Interviewer: The target is a RelE/StbE family mRNA interferase toxin from a type II toxin-antitoxin system of Candidatus Collierbacteria: MEIEYPKRFLKAVRNLPLSEQLLLSQKIEIFKNNPQDPKLKTHQLTGKLKHIHSFSLTHSKRVLFVINDSKYIFIAVGSHDQVYR

The starting binder is an antibody Fv: VH: EVQLQESGPSLVKPSQTLSLTCSVTGDSVSKDRWSWIRKFPGNKLEYMGYINYSGSTTYHPSLKSRISITRDTSKNQYYLQLNSVTTEDTATYYCASQKRGVWGAGTTVTVSS VL: DIVLTQSPATLSVTPGDSVSLSCRASQSVLFGLHWYQQKSHESPRLLIKYARQRESGIPSRFSGSGSGTDFTLSINSVETEDFGMYFCQQSLSSPGTFGGGTKLEIK

In silico complex, binder last:
Amino acid sequence: MEIEYPKRFLKAVRNLPLSEQLLLSQKIEIFKNNPQDPKLKTHQLTGKLKHIHSFSLTHSKRVLFVINDSKYIFIAVGSHDQVYR
Amino acid sequence: EVQLQESGPSLVKPSQTLSLTCSVTGDSVSKDRWSWIRKFPGNKLEYMGYINYSGSTTYHPSLKSRISITRDTSKNQYYLQLNSVTTEDTATYYCASQKRGVWGAGTTVTVSS
Amino acid sequence: DIVLTQSPATLSVTPGDSVSLSCRASQSVLFGLHWYQQKSHESPRLLIKYARQRESGIPSRFSGSGSGTDFTLSINSVETEDFGMYFCQQSLSSPGTFGGGTKLEIK
Repeated sequence: MEIEYPKRFLKAVRNLPLSEQLLLSQKIEIFKNNPQDPKLKTHQLTGKLKHIHSFSLTHSKRVLFVINDSKYIFIAVGSHDQVYR
Repeated sequence: EVQLQESGPSLVKPSQTLSLTCSVTGDSVSKDRWSWIRKFPGNKLEYMGYINYSGSTTYHPSLKSRISITRDTSKNQYYLQLNSVTTEDTATYYCASQKRGVWGAGTTVTVSS
Repeated sequence: DIVLTQSPATLSVTPGDSVSLSCRASQSVLFGLHWYQQKSHESPRLLIKYARQRESGIPSRFSGSGSGTDFTLSINSVETEDFGMYFCQQSLSSPGTFGGGTKLEIK
């Protein structure tokens, strides 16, 4: 498994509270074990965004990622308003 | 309590294949991420790779062409195979549990003619 | 590859001194930075996980700080059993990588 963190994603992470940056680090470890771990609540988006997947960071914030050639690319993090615009 | 023990040869000749076994007690080899890590003379550590819960593997890019990590759930063991060794592969080899943070005691392998 | 640079390479101290060990990452690893201790003839022992969280059973004189690219392991009042090698490890990449280590030795 290979995970990529584009600069744009890392920049968005820096705007999170430090407690959420820590939680993200812990969720990434769970993701490395199993992207479908129930704690992540991973699901594929629908419609024209069907190539995008998400997992839960907090009850109100998610991480968006895509899968390309067996690589996981983390593309966005934030609330629904922040990640779908 | 989880315990890990490495076993295998202490001496391997150049160009041969190094094969090591990690025996796991206290947990199932199918229920964790199991790693191989080596420590070179001079105290440098290298994370060689791992086998995850699904049985899929991830390897250090520099080793990809010659490393294999496998497991046998019936024996509760997992394995390292390193092909075409050179003297630069002389190291202490550790197996480790990611979930438990526990390492084996390590086994020293010398590659020499 | 995420490169971790540890400094200093060797730190000579007297028991009772307080010390700080540095680990710098070539790119952000968020809080995915962990500290290990390895004494002679022993396997590595996890001290601090996620930059700041002391592992169960680790003495309170050990503490971690930092996030992103700059991290510190602090030992308040070094004891004789603390001498040995200290490694940082990042877990953002797959597989993760280790720093080159700092040797803590008696002066």

With each chain numbered sequentially, how does it sit?

Designer: Every structure and outcome here is a computed prediction, not a measurement. Light-chain L30, F31 and Y50 cover a helical surface that includes target V13, L18, L22 and L24, while light-chain L92 rests on target Y5. Beside this lies a polar patch, target E29, K32 and N33. Heavy-chain R33 forms a salt bridge with the first, lies near the like charge of the second and hydrogen-bonds to the third. This design is our first reference.

Interviewer: What does light-chain G32A do?

Designer: It ranks better and becomes the reference. This CDR-L1 position only grazes target S25 before and after, so contacts don't explain the gain. Alanine may steady the loop, being less flexible than glycine.

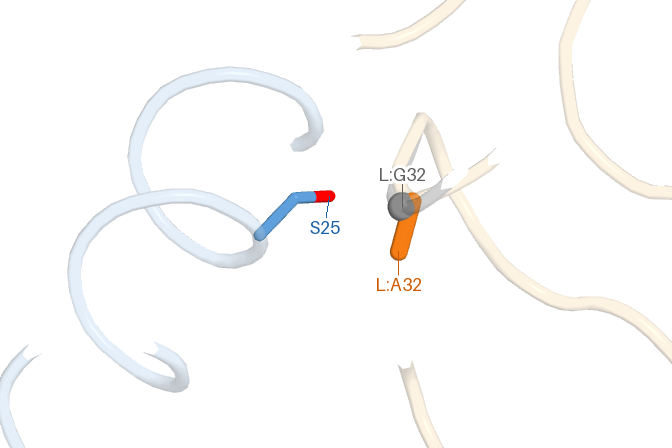
Light-chain G32A beside target S25, with the old side chain gray, the new one orange and target residues blue. Dashes in these pictures mark polar contacts in a single prediction; the text follows the consensus of the predictions, so the two can differ.

Interviewer: And heavy-chain R33K with light-chain S28R/F31Y?

Designer: That scores far below the reference and is dropped. The lysine keeps the salt bridge to target E29, but the new arginine puts positive charge against target R14, and the tyrosine loses target L18. Either could hurt, and this design can't separate them.

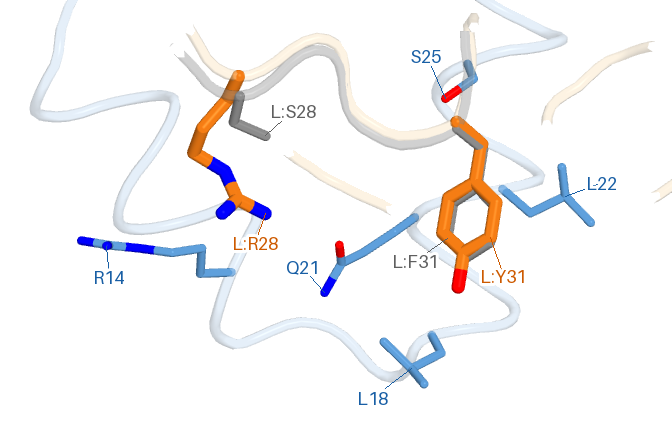
Light-chain S28R/F31Y with target R14, L18, Q21, L22 and S25.

Interviewer: How about heavy-chain R33Y/Y50F with light-chain F31L?

Designer: It ranks about level, so the reference stays. The tyrosine trades the salt bridge to target E29 for a hydrogen bond, the phenylalanine leans on target K32, and the leucine holds target Q21 and L22 but not L18. The salt bridge seems replaceable in this company.

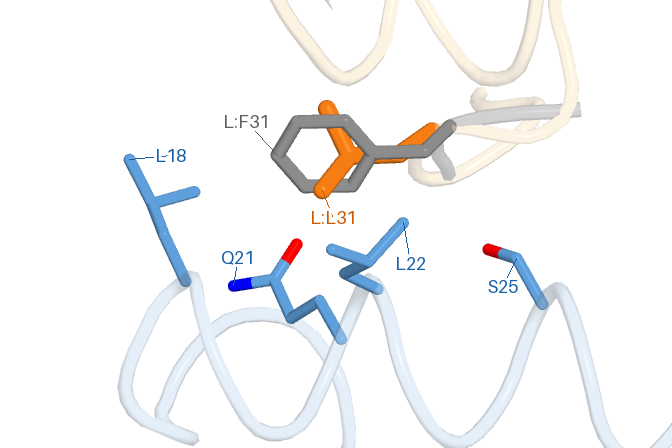
Light-chain F31L with target L18, Q21, L22 and S25.

Interviewer: What about light-chain F31Y alone?

Designer: It ranks worse and isn't kept. Contact with target L18 goes again, though the backbone hydrogen bond to target S25 survives. Tyrosine adds only a hydroxyl, which probably suits this leucine-rich spot poorly.

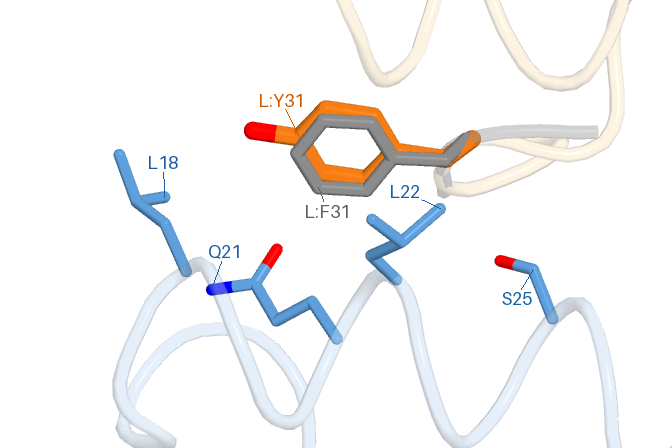
Light-chain F31Y near target L18, Q21, L22 and S25.

Interviewer: And light-chain F31L alone?

Designer: About even with the reference, which stands. Leucine also gives up target L18, so that loss alone can't explain the tyrosine result. Keeping this side chain nonpolar appears to matter more.

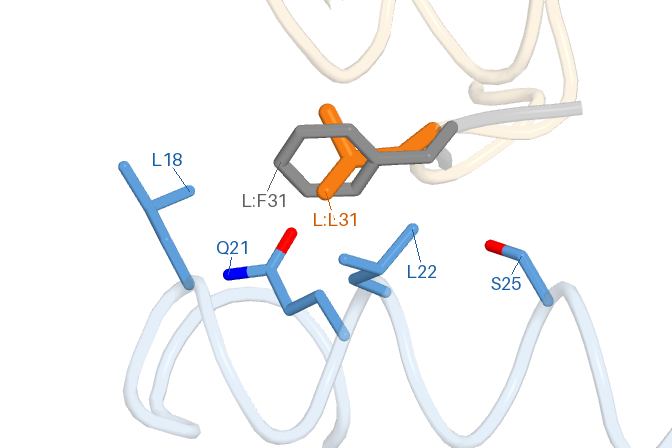
Light-chain F31L beside target L18, Q21, L22 and S25.

Interviewer: What comes of heavy-chain N52F with light-chain Q27I/R52N?

Designer: It ranks far worse and is set aside. In CDR-H2, the asparagine hydrogen-bonds to the backbone of target K32 and lies against target N33. Phenylalanine touches target K32 but can't make that bond, and heavy-chain R33 loses its hydrogen bond to target N33. Both light-chain positions have little or no target contact, so I suspect the heavy-chain edit, though it isn't isolated.

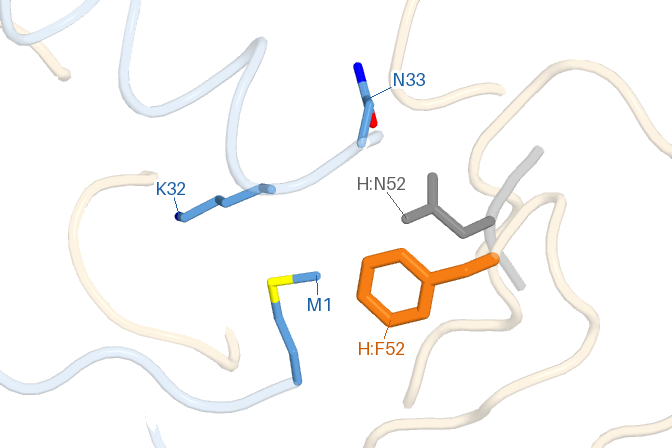
Heavy-chain N52F with target M1, K32 and N33.

Interviewer: How does heavy-chain K99L with light-chain L92F/S94Q fare?

Designer: It scores above the reference, and all three edits carry forward. In CDR-L3, phenylalanine keeps the contact and backbone hydrogen bond with target Y5 and also reaches target L10 and I28. The CDR-H3 leucine settles against target E29, where lysine has no lasting contact, and the glutamine brushes the target's N-terminus. Broader nonpolar packing may be the reason, but no single edit can claim it.

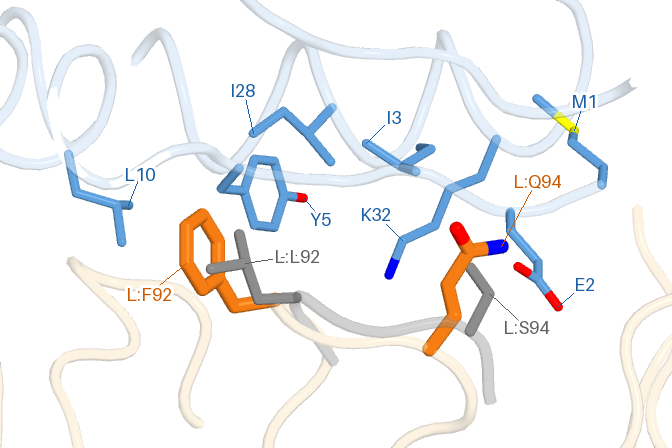
Light-chain L92F/S94Q with target M1, E2, I3, Y5, L10, I28 and K32.

Interviewer: And heavy-chain Q98V with light-chain S93F?

Designer: This ranks better and takes over as the reference. The new ring lies against target Y5, where serine makes no stable contact. Heavy-chain Q98, hydrogen-bonded to target E29 in the starting design, has no persistent contact by now, and neither does valine. The ring is the visible explanation, though valine could help indirectly.

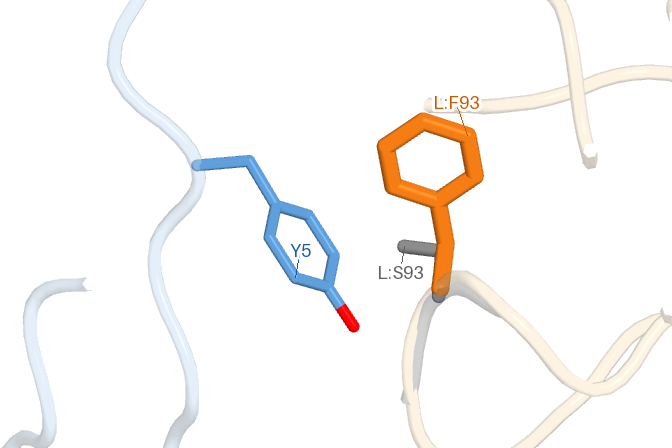
Light-chain S93F beside target Y5.

Interviewer: What does heavy-chain S54R change?

Designer: The ranking hardly moves, so it isn't adopted. The arginine reaches from CDR-H2 to target N34, but several backbone-mediated hydrogen bonds with target N33 disappear while heavy-chain R33 gains a side-chain one. These may cancel out.

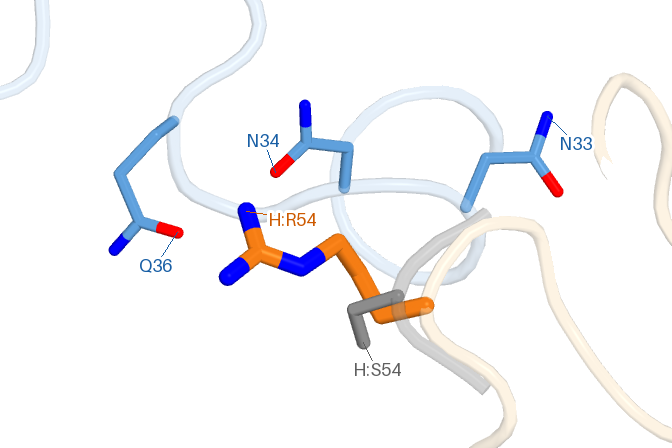
Heavy-chain S54R with target N33, N34 and Q36.

Interviewer: What about light-chain F31I/A32H/Q94L?

Designer: It scores far below the reference and is discarded. The prediction can't place this binder reliably, so there are no new contacts to read. In the reference, light-chain F31 covers target L18 and L22, and light-chain Q94 now hydrogen-bonds to the backbone of target I3. Leucine's side chain can't do that, and branched isoleucine or bulky histidine might crowd the helix, but this is conjecture.

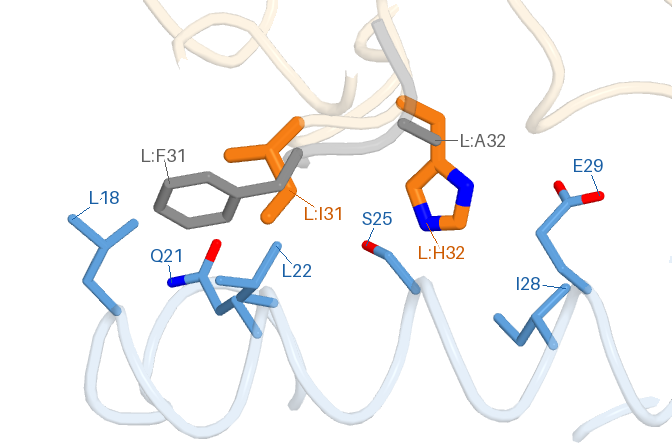
Light-chain F31I/A32H with target L18, Q21, L22, S25, I28 and E29.

Interviewer: And heavy-chain R33S with light-chain F31L?

Designer: Roughly a tie, leaving the reference in place. Serine hydrogen-bonds to target N33 and sheds both the salt bridge to target E29 and the like charge near target K32, perhaps an even trade. The leucine still touches target L22. The salt bridge from heavy-chain K64 to target E2 also goes.

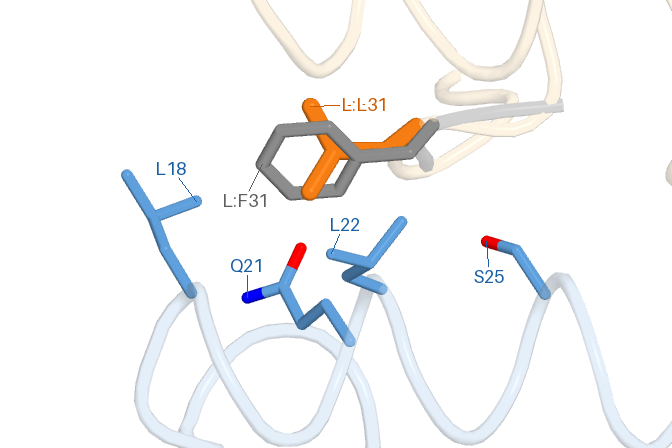
Light-chain F31L near target L18, Q21, L22 and S25.

Interviewer: Where does heavy-chain D32S/Y50G/S54T land?

Designer: It ranks alongside the reference and isn't carried on. The first two positions only skim the target to begin with, which may explain their tolerance. Threonine picks up target N34 and heavy-chain S56 bonds to the backbone of target M1, while the light chain loses contacts with target E29 and a hydrogen bond to target I3.

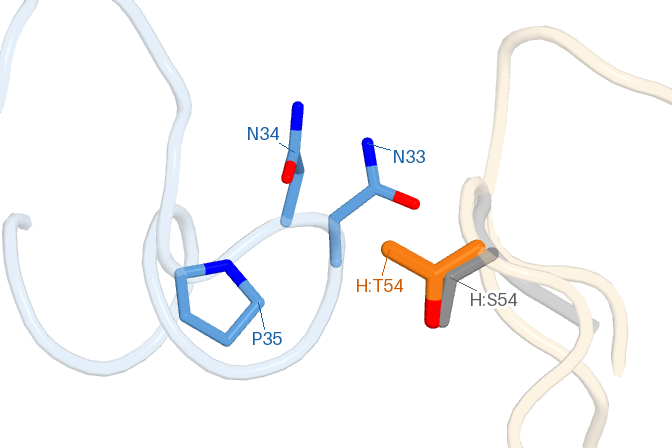
Heavy-chain S54T with target N33, N34 and P35.

Interviewer: How about heavy-chain S54G with light-chain F31L/Q94H?

Designer: It scores much the same, and the reference holds. Glycine, like serine, just brushes target N33. Leucine touches target L18 and L22 but lacks the backbone bond to target S25, and histidine lies on target E2 instead of bonding to I3. Neither hydrogen bond looks essential, although new contacts from light-chain L30 and F93 may compensate.

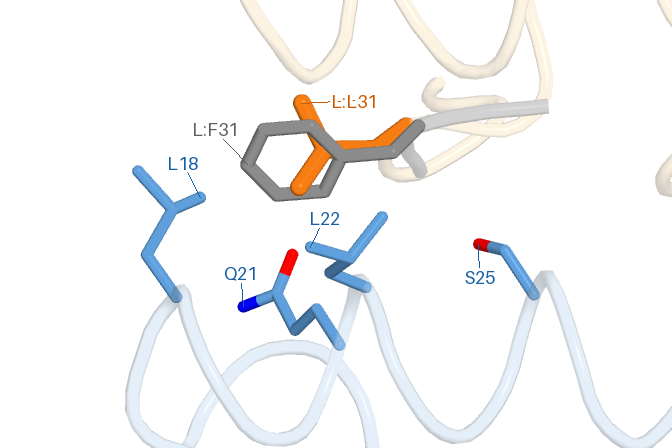
Light-chain F31L alongside target L18, Q21, L22 and S25.

Interviewer: What happens with heavy-chain Y53L and light-chain Y50Q/S91Y?

Designer: The design ranks far worse, so none is kept. In CDR-L2, light-chain Y50 spans target L22, S25, Q26 and E29, whereas glutamine offers only a hydrogen bond to target Q26. The heavy-chain leucine loses the backbone bonds with target N33, and light-chain Y91 presses on target E29 where serine hydrogen-bonds. Lost aromatic coverage is a plausible cause, but any of the three could contribute.

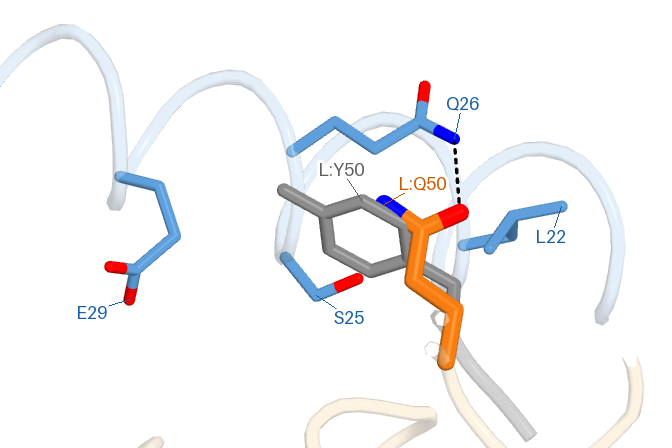
Light-chain Y50Q with target L22, S25, Q26 and E29.

Interviewer: And light-chain S91G?

Designer: No real change in rank, and the reference remains. The hydrogen bond to target E29 goes with the hydroxyl, while the backbone bond to target K32 persists. That suggests the hydroxyl is dispensable.

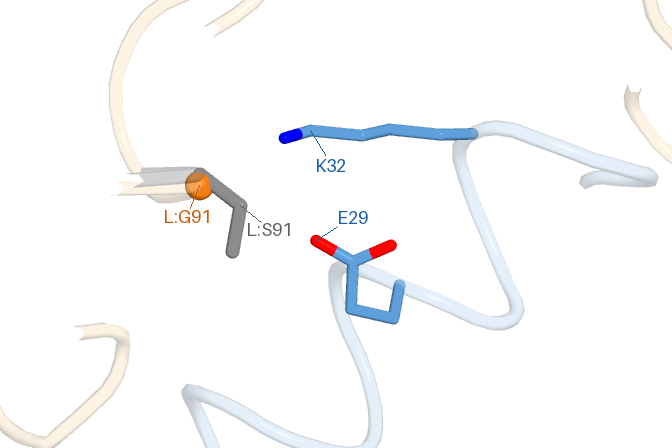
Light-chain S91G beside target E29 and K32.

Interviewer: Which design comes out best overall?

Designer: The one with heavy-chain Q98V/K99L and light-chain G32A/L92F/S93F/S94Q. It ranks far better than the start, and its interface is predicted with confidence: VH: EVQLQESGPSLVKPSQTLSLTCSVTGDSVSKDRWSWIRKFPGNKLEYMGYINYSGSTTYHPSLKSRISITRDTSKNQYYLQLNSVTTEDTATYYCASVLRGVWGAGTTVTVSS VL: DIVLTQSPATLSVTPGDSVSLSCRASQSVLFALHWYQQKSHESPRLLIKYARQRESGIPSRFSGSGSGTDFTLSINSVETEDFGMYFCQQSFFQPGTFGGGTKLEIK

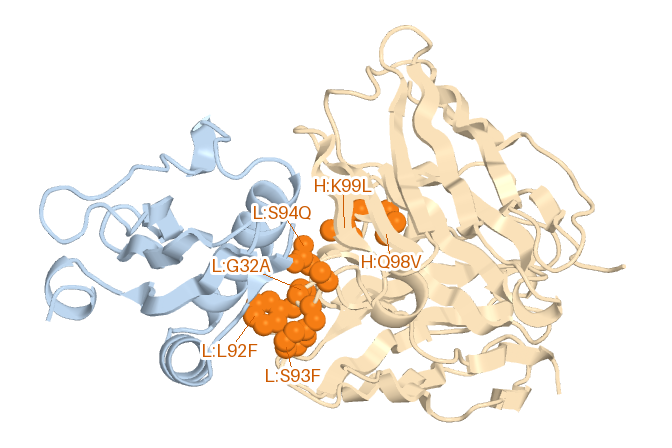
The whole final complex, with the target pale blue, the binder pale orange and side chains that differ from the start as orange spheres.

Interviewer: So what does this target want from a binder?

Designer: The predictions favor broad, largely nonpolar cover from the light chain. Light-chain L30 sits on target V13 and L24, light-chain 31 takes phenylalanine or leucine beside target L22, and light-chain Y50 lies along the helix. Alanine is preferred to glycine at light-chain 32. Phenylalanines at light-chain 92 and 93 together cover target Y5, L10 and I28, and heavy-chain L99 meets target E29, though each arrives with other edits.

Around target K32 and N33, they favor hydrogen bonds involving the backbone, supplied by heavy-chain N52 and Y53 and a small residue at light-chain 91. Heavy-chain 33, 50 and 54 accept varied side chains.

They disfavor tyrosine at light-chain 31. With less certainty, since the evidence comes from combined edits, they also argue against positive charge near target R14, bulk at light-chain 32 or 91 or heavy-chain 52, and giving up the tyrosines at light-chain 50 and heavy-chain 53.